# Antibody recognition of the sulfur carrier protein ThiS

ThiS is a small sulfur carrier in thiamine biosynthesis. The target here came from Planctomycetota, and the binder was an antibody Fv.

Target sequence: MPSLRINGTDHAFPGDTLPATVAELLNALEIDHATVVAEVDGQIVERTRFGETPIREGQSIELVRFVGGG

Starting Fv: VH: EVQLQQSGAELVRPGASVKLSCTASGFTSTLFAIHWVKQRPEQGLEWIGRINLLLGITEYDPSFQGKATITADTSSNTAYLELSSLTSEDTAVYYCTRYDLLYPRGFDYWGQGTSVTVSS VL: DIQMTQSPASLSASVGETVTITCRASGNIDNRLAWYQQKQGKSPQLLVYNADNLFDGVPSRFSGSGSGTQYSLKINSLQPEDFGSYYCQHYIPNTPRTFGGGTKLEVK

Structure prediction before any mutation:
Amino acid sequence: MPSLRINGTDHAFPGDTLPATVAELLNALEIDHATVVAEVDGQIVERTRFGETPIREGQSIELVRFVGGG
Amino acid sequence: EVQLQQSGAELVRPGASVKLSCTASGFTSTLFAIHWVKQRPEQGLEWIGRINLLLGITEYDPSFQGKATITADTSSNTAYLELSSLTSEDTAVYYCTRYDLLYPRGFDYWGQGTSVTVSS
Amino acid sequence: DIQMTQSPASLSASVGETVTITCRASGNIDNRLAWYQQKQGKSPQLLVYNADNLFDGVPSRFSGSGSGTQYSLKINSLQPEDFGSYYCQHYIPNTPRTFGGGTKLEVK
Repeated sequence: MPSLRINGTDHAFPGDTLPATVAELLNALEIDHATVVAEVDGQIVERTRFGETPIREGQSIELVRFVGGG
Repeated sequence: EVQLQQSGAELVRPGASVKLSCTASGFTSTLFAIHWVKQRPEQGLEWIGRINLLLGITEYDPSFQGKATITADTSSNTAYLELSSLTSEDTAVYYCTRYDLLYPRGFDYWGQGTSVTVSS
Repeated sequence: DIQMTQSPASLSASVGETVTITCRASGNIDNRLAWYQQKQGKSPQLLVYNADNLFDGVPSRFSGSGSGTQYSLKINSLQPEDFGSYYCQHYIPNTPRTFGGGTKLEVK
């Protein structure tokens, strides 16, 4: 089962459910893209690049919620 | 063994507030949402809203905006439903239920329900 | 918001009969549809998810079908334990996850 480390915790994705991109991960978690900052393996991902930024098994992802909207 | 354990029955006066709890245990994945569902006596099921336990992100049915507030304590895997300005229309059983974000299967686990009675 | 119209509201049937309950969505729900059973005084229990997938431990006499806006739950050869209330529900993200109005299935 492929896994990702999200906010410090490992999560296994059953079957072929590993999201292909940051955008797809956020959609699966039901998180509005405008409300978070994302880092993949320590690199900040610009919101405009969520749809094109690939995710691979074993990566470390940090998600941080904006408070107060944008 | 997975379960959602809800807090006990509440008998409350009109105009008061009540805060119900739902504690998740035994789940191997922590990427799920807790949803709250209302059922008035002899009535159907009404979706109230949900909370994402990872980031505390909420969503509500518009008819419950201003009535319901959903929060969570991620350290204890507990979600809360607070109901304000209670009226007789709030007399119901309130269920919490789980939605697995990694393997979506509708609401696969349900709490036992908490009965709230608003009496004048 | 997507409304779920469930029919019939009530149904009387005998043990051994086959019954069908229907659910219509006011917009496309992309097979994100579940069926629940609720017995008197108990919590709802998941029967079917994603329109046609049987949840673990649910007897094979239950089956779901449909796509788009039209969905059905079929119960073949009713058993005494099948009487109770049934609800459909969609779970499209970012909109209220509304339930159908329910169907009371009563013994004839």

The site spanned strand residues including Ile6, His11, Leu63 and Arg65, helical Ala28 and Leu29, and loop residues including Phe13, Pro14, Glu30 and Ile31. Antibody residues carry H: or L: and are numbered sequentially along each chain; unprefixed residues belong to ThiS.

All structures and outcomes were computed, not measured. Each mutant was compared with the parent, the best design up to that point.

## H:arginine 50 to lysine and H:leucine 101 to glutamine

This mutant ranked worse. In CDR-H2, H:Lys50 replaced a hydrogen bond to the Glu30 backbone with a salt bridge. In CDR-H3, H:Gln101 hydrogen-bonded to the Leu29 backbone but gave up leucine's packing against Glu30, a loss the polar contacts may not have repaid.

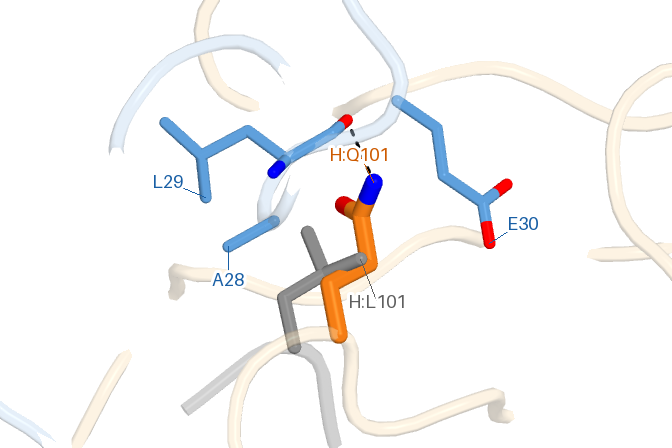
H:leucine 101 to glutamine beside Ala28, Leu29 and Glu30, with old side chains gray, new ones orange and target residues blue. Only one of the repeated predictions is pictured each time, with dashes for its possible hydrogen bonds; a bond that most other predictions lack is treated as absent in the text.

## H:leucine 55 to arginine and L:arginine 97 to asparagine

Predicted binding was far worse, and no reliable pose emerged. H:Leu55 in CDR-H2 had rested against Ile31 and Leu63, while L:Arg97 in CDR-L3 had paired with Glu30. Placing charge against a hydrophobic patch or removing the salt bridge could each have been costly.

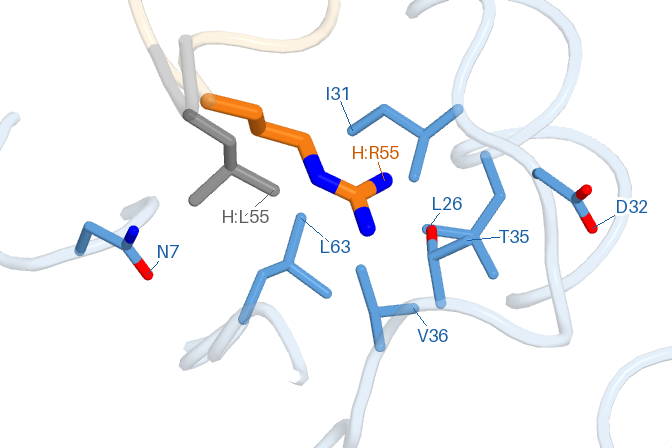
H:leucine 55 to arginine, laid on the parent's pose near Ile31 and Leu63.

## H:glycine 56 to serine and H:tyrosine 99 to tryptophan

The pair was predicted to destabilize the complex. H:Trp99 in CDR-H3 turned a marginal contact with Glu30 into a hydrogen bond. However, H:Ser56 in CDR-H2 lost glycine's backbone hydrogen bond to Arg65, and L:Pro93 left Glu30, which perhaps outweighed the gain.

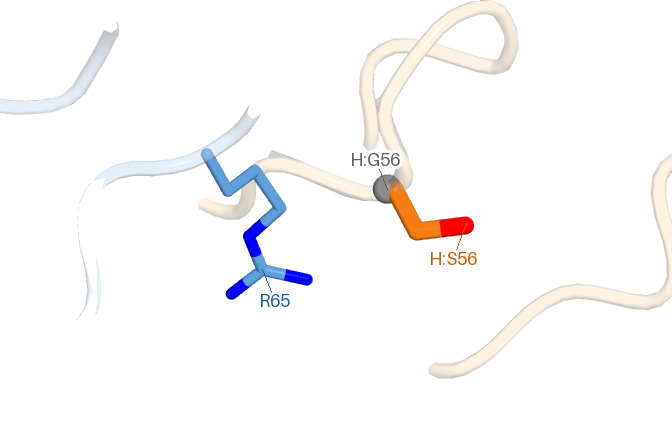
H:glycine 56 to serine beside Arg65.

## H:serine 29 to aspartate and L:arginine 97 to lysine

This mutant was predicted to bind better and became the parent. Where serine had made no lasting contact, H:Asp29 in CDR-H1 packed against His11 and hydrogen-bonded to it, a natural pairing of carboxylate and imidazole. L:Lys97 preserved the salt bridge, and L:Asn94 gained packing and a backbone hydrogen bond with Glu30. These additions plausibly offset the approach of H:Glu59 to the like-charged Glu30.

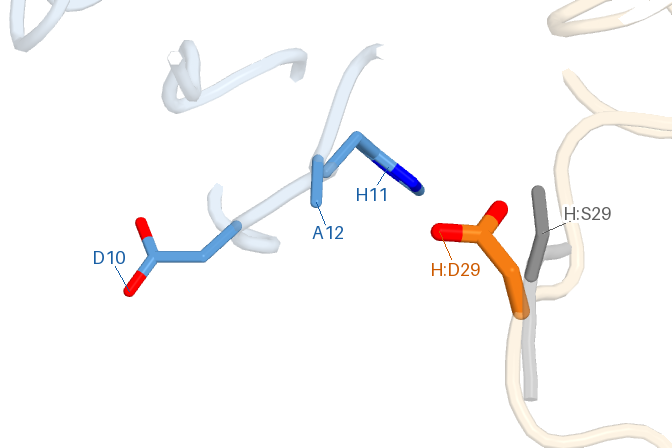
H:serine 29 to aspartate beside Asp10, His11 and Ala12.

## H:leucine 31 to phenylalanine and H:leucine 55 to isoleucine

The mutant ranked far worse. H:Phe31 in CDR-H1 added Ile6 to leucine's contacts with His11 and Leu29. H:Ile55 touched Ile31 but lost Leu63 and the backbone hydrogen bond to Arg65, suggesting that shape mattered beyond hydrophobicity. The H:Asp29 hydrogen bond and the packing of H:Ile57 against Ile31 also disappeared.

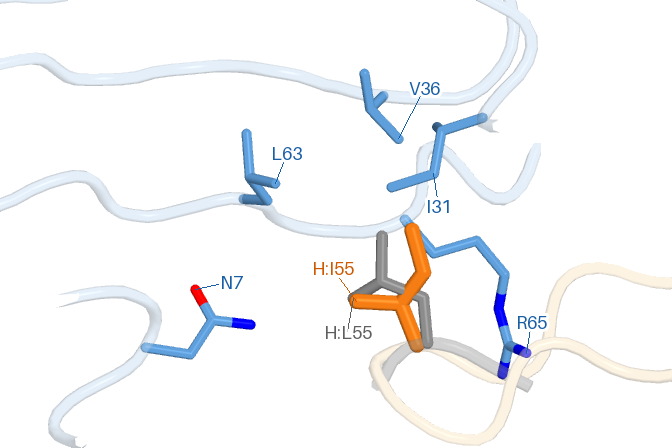
H:leucine 55 to isoleucine near Ile31, Leu63 and Arg65.

## H:leucine 31 to phenylalanine and H:tyrosine 103 to glycine

Predicted binding was essentially unchanged, and the parent was kept. H:Phe31 additionally reached Ile6 and Thr9, and H:Leu102 gained His11 and Leu29. In exchange, H:Gly103 in CDR-H3 abandoned Pro14 and H:Asp29 lost its hydrogen bond. Tolerance of phenylalanine here cast suspicion on H:Ile55 in the previous mutant.

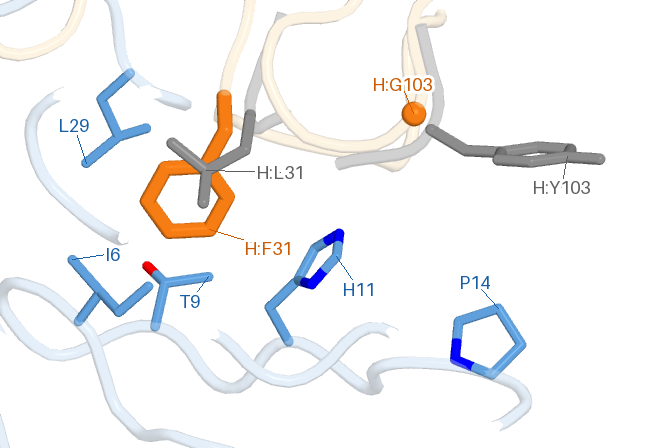
H:leucine 31 to phenylalanine and H:tyrosine 103 to glycine, with Ile6, His11, Pro14 and Leu29.

## H:leucine 101 to lysine and L:asparagine 94 to lysine

These edits were predicted to destabilize the complex severely, leaving its geometry uncertain. H:Leu101 had covered Leu29 and Glu30, and L:Asn94 in CDR-L3 had engaged Glu30. More positive charge near that glutamate apparently could not substitute for these fitted contacts.

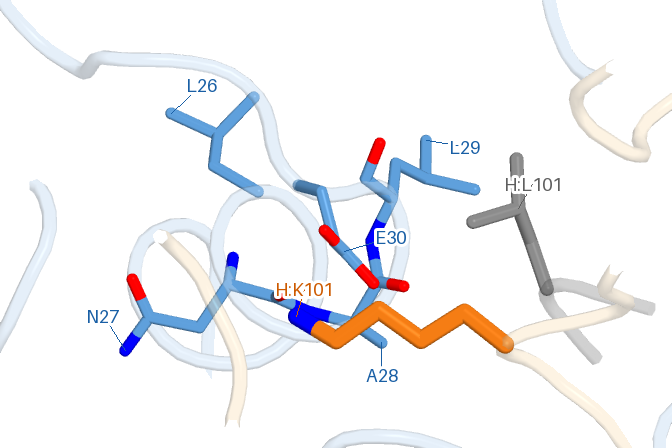
H:leucine 101 to lysine, laid on the parent's pose near Leu29 and Glu30.

## H:aspartate 29 to serine, H:arginine 50 to tyrosine and H:isoleucine 57 to glutamate

The triple mutant ranked worse. H:Glu57 in CDR-H2 retained packing against Ile31 and Arg65 and added hydrogen bonds to Thr35 and the Asp32 backbone. Yet H:Ser29 only grazed His11, and H:Tyr50 surrendered arginine's hydrogen bond and salt bridge to Glu30, probably the greater losses.

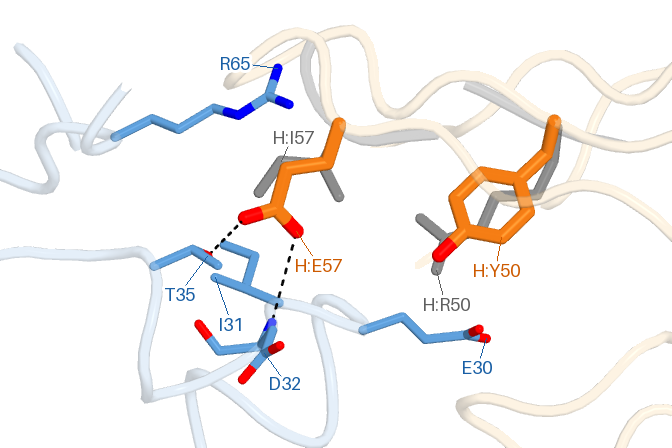
H:isoleucine 57 to glutamate and H:arginine 50 to tyrosine, with Glu30, Asp32 and Thr35.

## H:aspartate 29 to serine, H:leucine 101 to glutamine and L:lysine 97 to arginine

This combination was predicted to bind worse. L:Arg97 maintained the salt bridge, but the hydrogen bond to His11 and the L:Asn94 contacts vanished. H:Gln101 again traded Glu30 packing for a hydrogen bond to the Leu29 backbone. Any of these losses could have contributed.

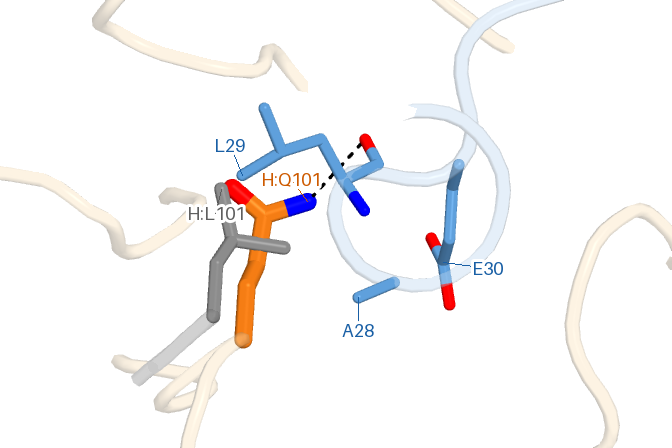
H:leucine 101 to glutamine beside Ala28, Leu29 and Glu30.

## H:leucine 55 to tyrosine and H:glycine 56 to arginine

The mutant ranked far below the parent. H:Tyr55 lay against Ile6, Asn7, Leu29 and Ile31 instead of Leu63, and H:Leu54 lost Asn7. Both edited positions lost their backbone hydrogen bonds to Arg65, suggesting that the bulky replacements had displaced the loop.

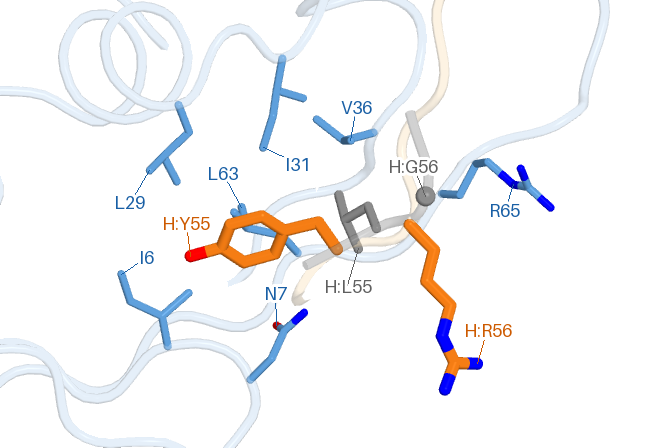
H:leucine 55 to tyrosine and H:glycine 56 to arginine, with Ile6, Ile31, Leu63 and Arg65.

## H:threonine 30 to methionine and H:leucine 101 to tyrosine

These edits were predicted to stabilize the complex and were carried forward. H:Tyr101 kept leucine's packing against both Leu29 and Glu30 while adding a hydrogen bond to the Leu29 backbone. H:Met30 in CDR-H1 made no persistent contact, where threonine had brushed His11. Tyrosine was therefore the likelier contributor, although it was not tested alone.

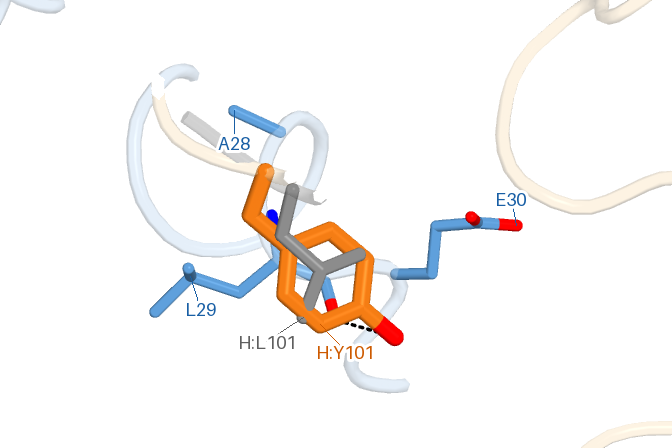
H:leucine 101 to tyrosine beside Ala28, Leu29 and Glu30.

## H:leucine 102 to phenylalanine and L:proline 93 to arginine

Predicted binding worsened. H:Phe102 in CDR-H3 spread from Phe13 to Pro19, Leu25, Ala28 and Leu29, while L:Arg93 in CDR-L3 added Ala28 to its Glu30 contact. H:Tyr101 also reached Ala28 but lost its hydrogen bond, so the extra bulk may have disturbed the fit.

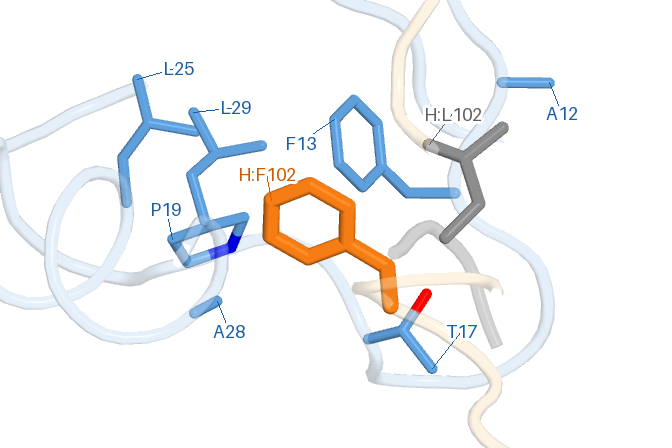
H:leucine 102 to phenylalanine near Phe13, Pro19, Leu25 and Leu29.

## H:aspartate 29 to isoleucine and H:asparagine 52 to glutamate

This mutant ranked far worse and could not be placed confidently. Isoleucine's side chain could not reproduce the hydrogen bond to His11. H:Asn52 in CDR-H2 had lightly touched Leu29 and Ile31, probably poor surroundings for a carboxylate.

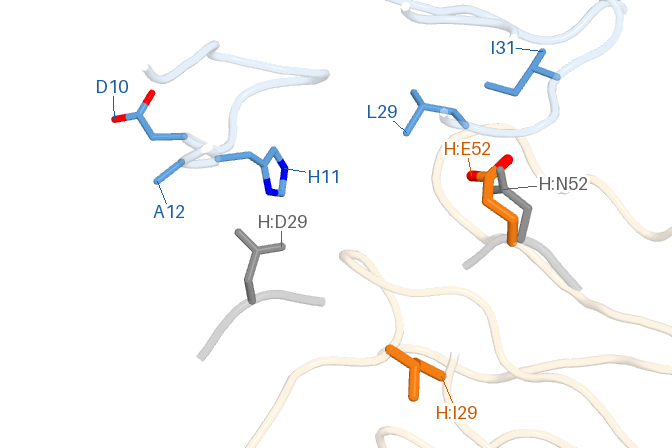
H:aspartate 29 to isoleucine and H:asparagine 52 to glutamate, laid on the parent's pose near His11, Leu29 and Ile31.

## H:leucine 102 to isoleucine, H:tyrosine 103 to glutamate and L:lysine 97 to arginine

The mutant ranked better and became the parent. H:Ile102, H:Glu103 and L:Arg97 kept their predecessors' partners: Phe13, Pro14 and Glu30, respectively. H:Glu59 no longer crowded Glu30, possibly easing repulsion, but the L:Asn94 contacts were lost. The contacts did not clearly explain the gain.

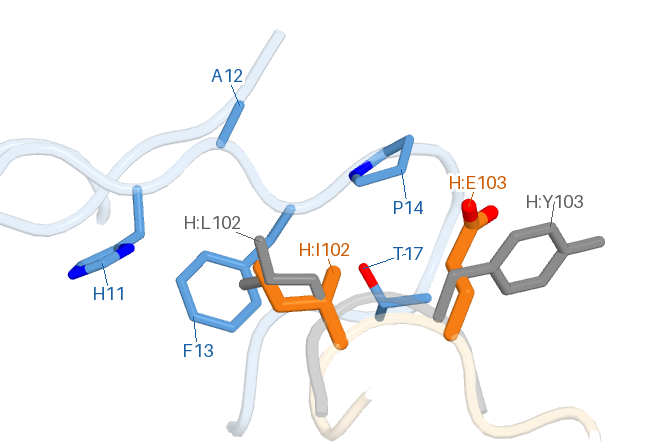
H:leucine 102 to isoleucine and H:tyrosine 103 to glutamate beside Phe13 and Pro14.

## H:leucine 31 to glutamine and H:leucine 55 to histidine

Binding was predicted to be much worse, with no dependable pose. One leucine had packed against His11 and Leu29, the other against Leu63. Their polar replacements presumably suited these largely nonpolar surfaces poorly.

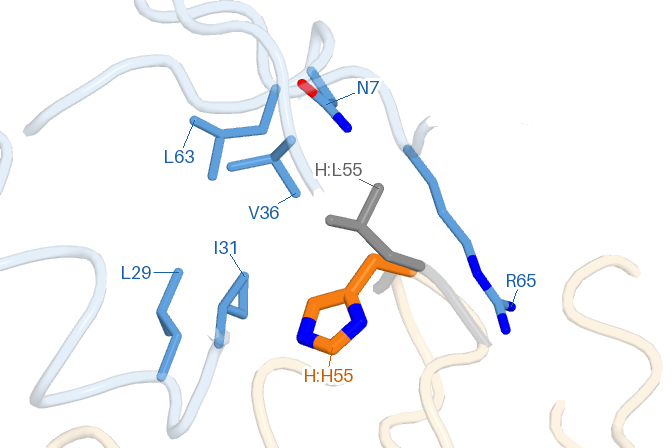
H:leucine 55 to histidine, laid on the parent's pose near Ile31, Leu63 and Arg65.

## H:leucine 55 to arginine, H:tyrosine 101 to phenylalanine and L:arginine 97 to lysine

This mutant ranked far worse and lacked a trustworthy pose. Phenylalanine preserved the ring that had covered Leu29 and Glu30, and L:Lys97 had been accommodated before. The main suspect was thus H:Arg55, which put a positive charge where leucine had met Leu63 and Arg65.

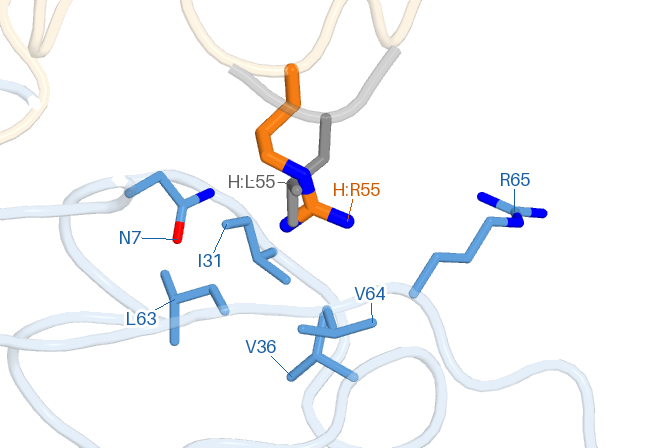
H:leucine 55 to arginine near Ile31, Leu63 and Arg65.

## H:leucine 31 to phenylalanine, H:tyrosine 101 to threonine and L:threonine 95 to arginine

A large destabilization was predicted, and the pose was unresolved. H:Phe31 had been tolerated once, whereas H:Thr101 was perhaps too short to cover Leu29 and Glu30. L:Thr95 in CDR-L3 had made no stable contact, leaving arginine's role there unclear.

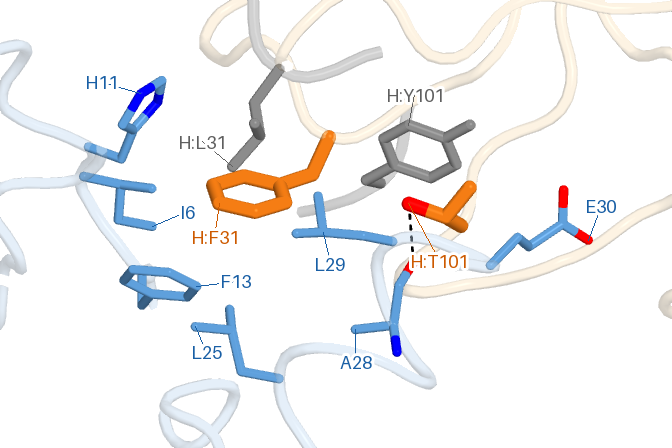
H:leucine 31 to phenylalanine and H:tyrosine 101 to threonine, with His11, Leu29 and Glu30.

## H:arginine 50 to lysine and H:glycine 56 to glutamate

The mutant ranked level with the parent, which was retained. H:Lys50 exchanged the hydrogen bond to the Glu30 backbone for a salt bridge, perhaps offset by H:Glu59 returning near Glu30. H:Glu56 preserved the backbone hydrogen bond to Arg65, suggesting that this bond mattered more than glycine itself.

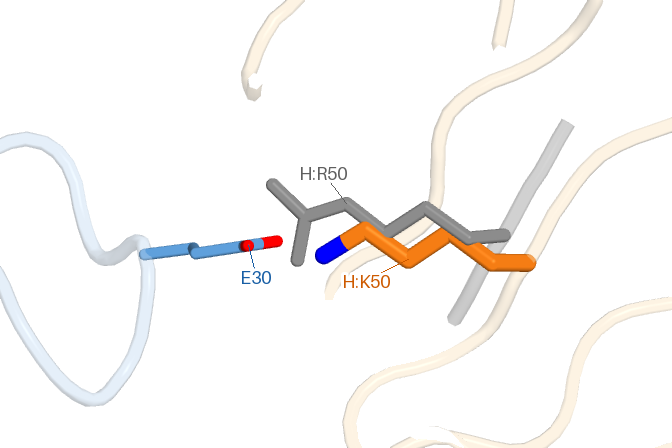
H:arginine 50 to lysine beside Glu30.

## What ThiS asks of a binder

The best design carried H:Asp29, H:Met30, H:Tyr101, H:Ile102 and H:Glu103 with the original light chain. It ranked far better than the start, and its predicted interface was confident.

Final Fv: VH: EVQLQQSGAELVRPGASVKLSCTASGFTDMLFAIHWVKQRPEQGLEWIGRINLLLGITEYDPSFQGKATITADTSSNTAYLELSSLTSEDTAVYYCTRYDYIEPRGFDYWGQGTSVTVSS VL: DIQMTQSPASLSASVGETVTITCRASGNIDNRLAWYQQKQGKSPQLLVYNADNLFDGVPSRFSGSGSGTQYSLKINSLQPEDFGSYYCQHYIPNTPRTFGGGTKLEVK

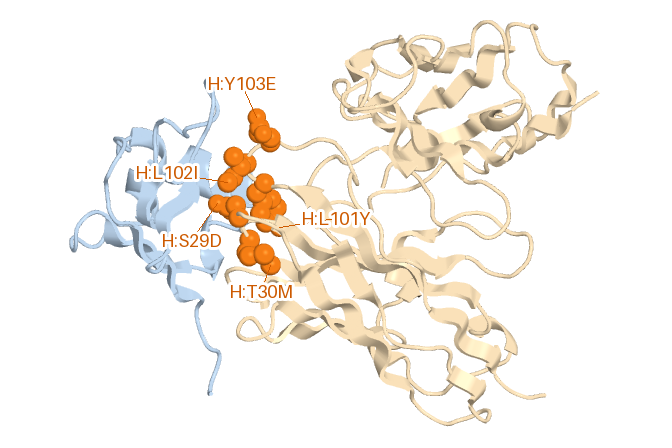
The final complex, with ThiS pale blue, the Fv pale orange and side chains differing from the start as orange spheres.

Because edits came in groups, individual preferences remain inferences. The predictions favored an intact CDR-H2: H:Leu55 against Leu63, backbone hydrogen bonds from positions 55 and 56 to Arg65, and H:Leu54 and H:Ile57 packing alongside. Every mutant that replaced H:Leu55 ranked far worse.

They also favored aspartate at H:29 for His11, a hydrophobic residue at H:31, and tyrosine at H:101 across Leu29 and Glu30. Glu30 was best served by arginine or lysine at H:50 and L:97. An aliphatic residue at H:102 suited Phe13, while H:103 was more permissive.

The predictions argued against lysine, glutamine or threonine at H:101, a carboxylate at H:52, and added bulk that won new contacts at the expense of established hydrogen bonds.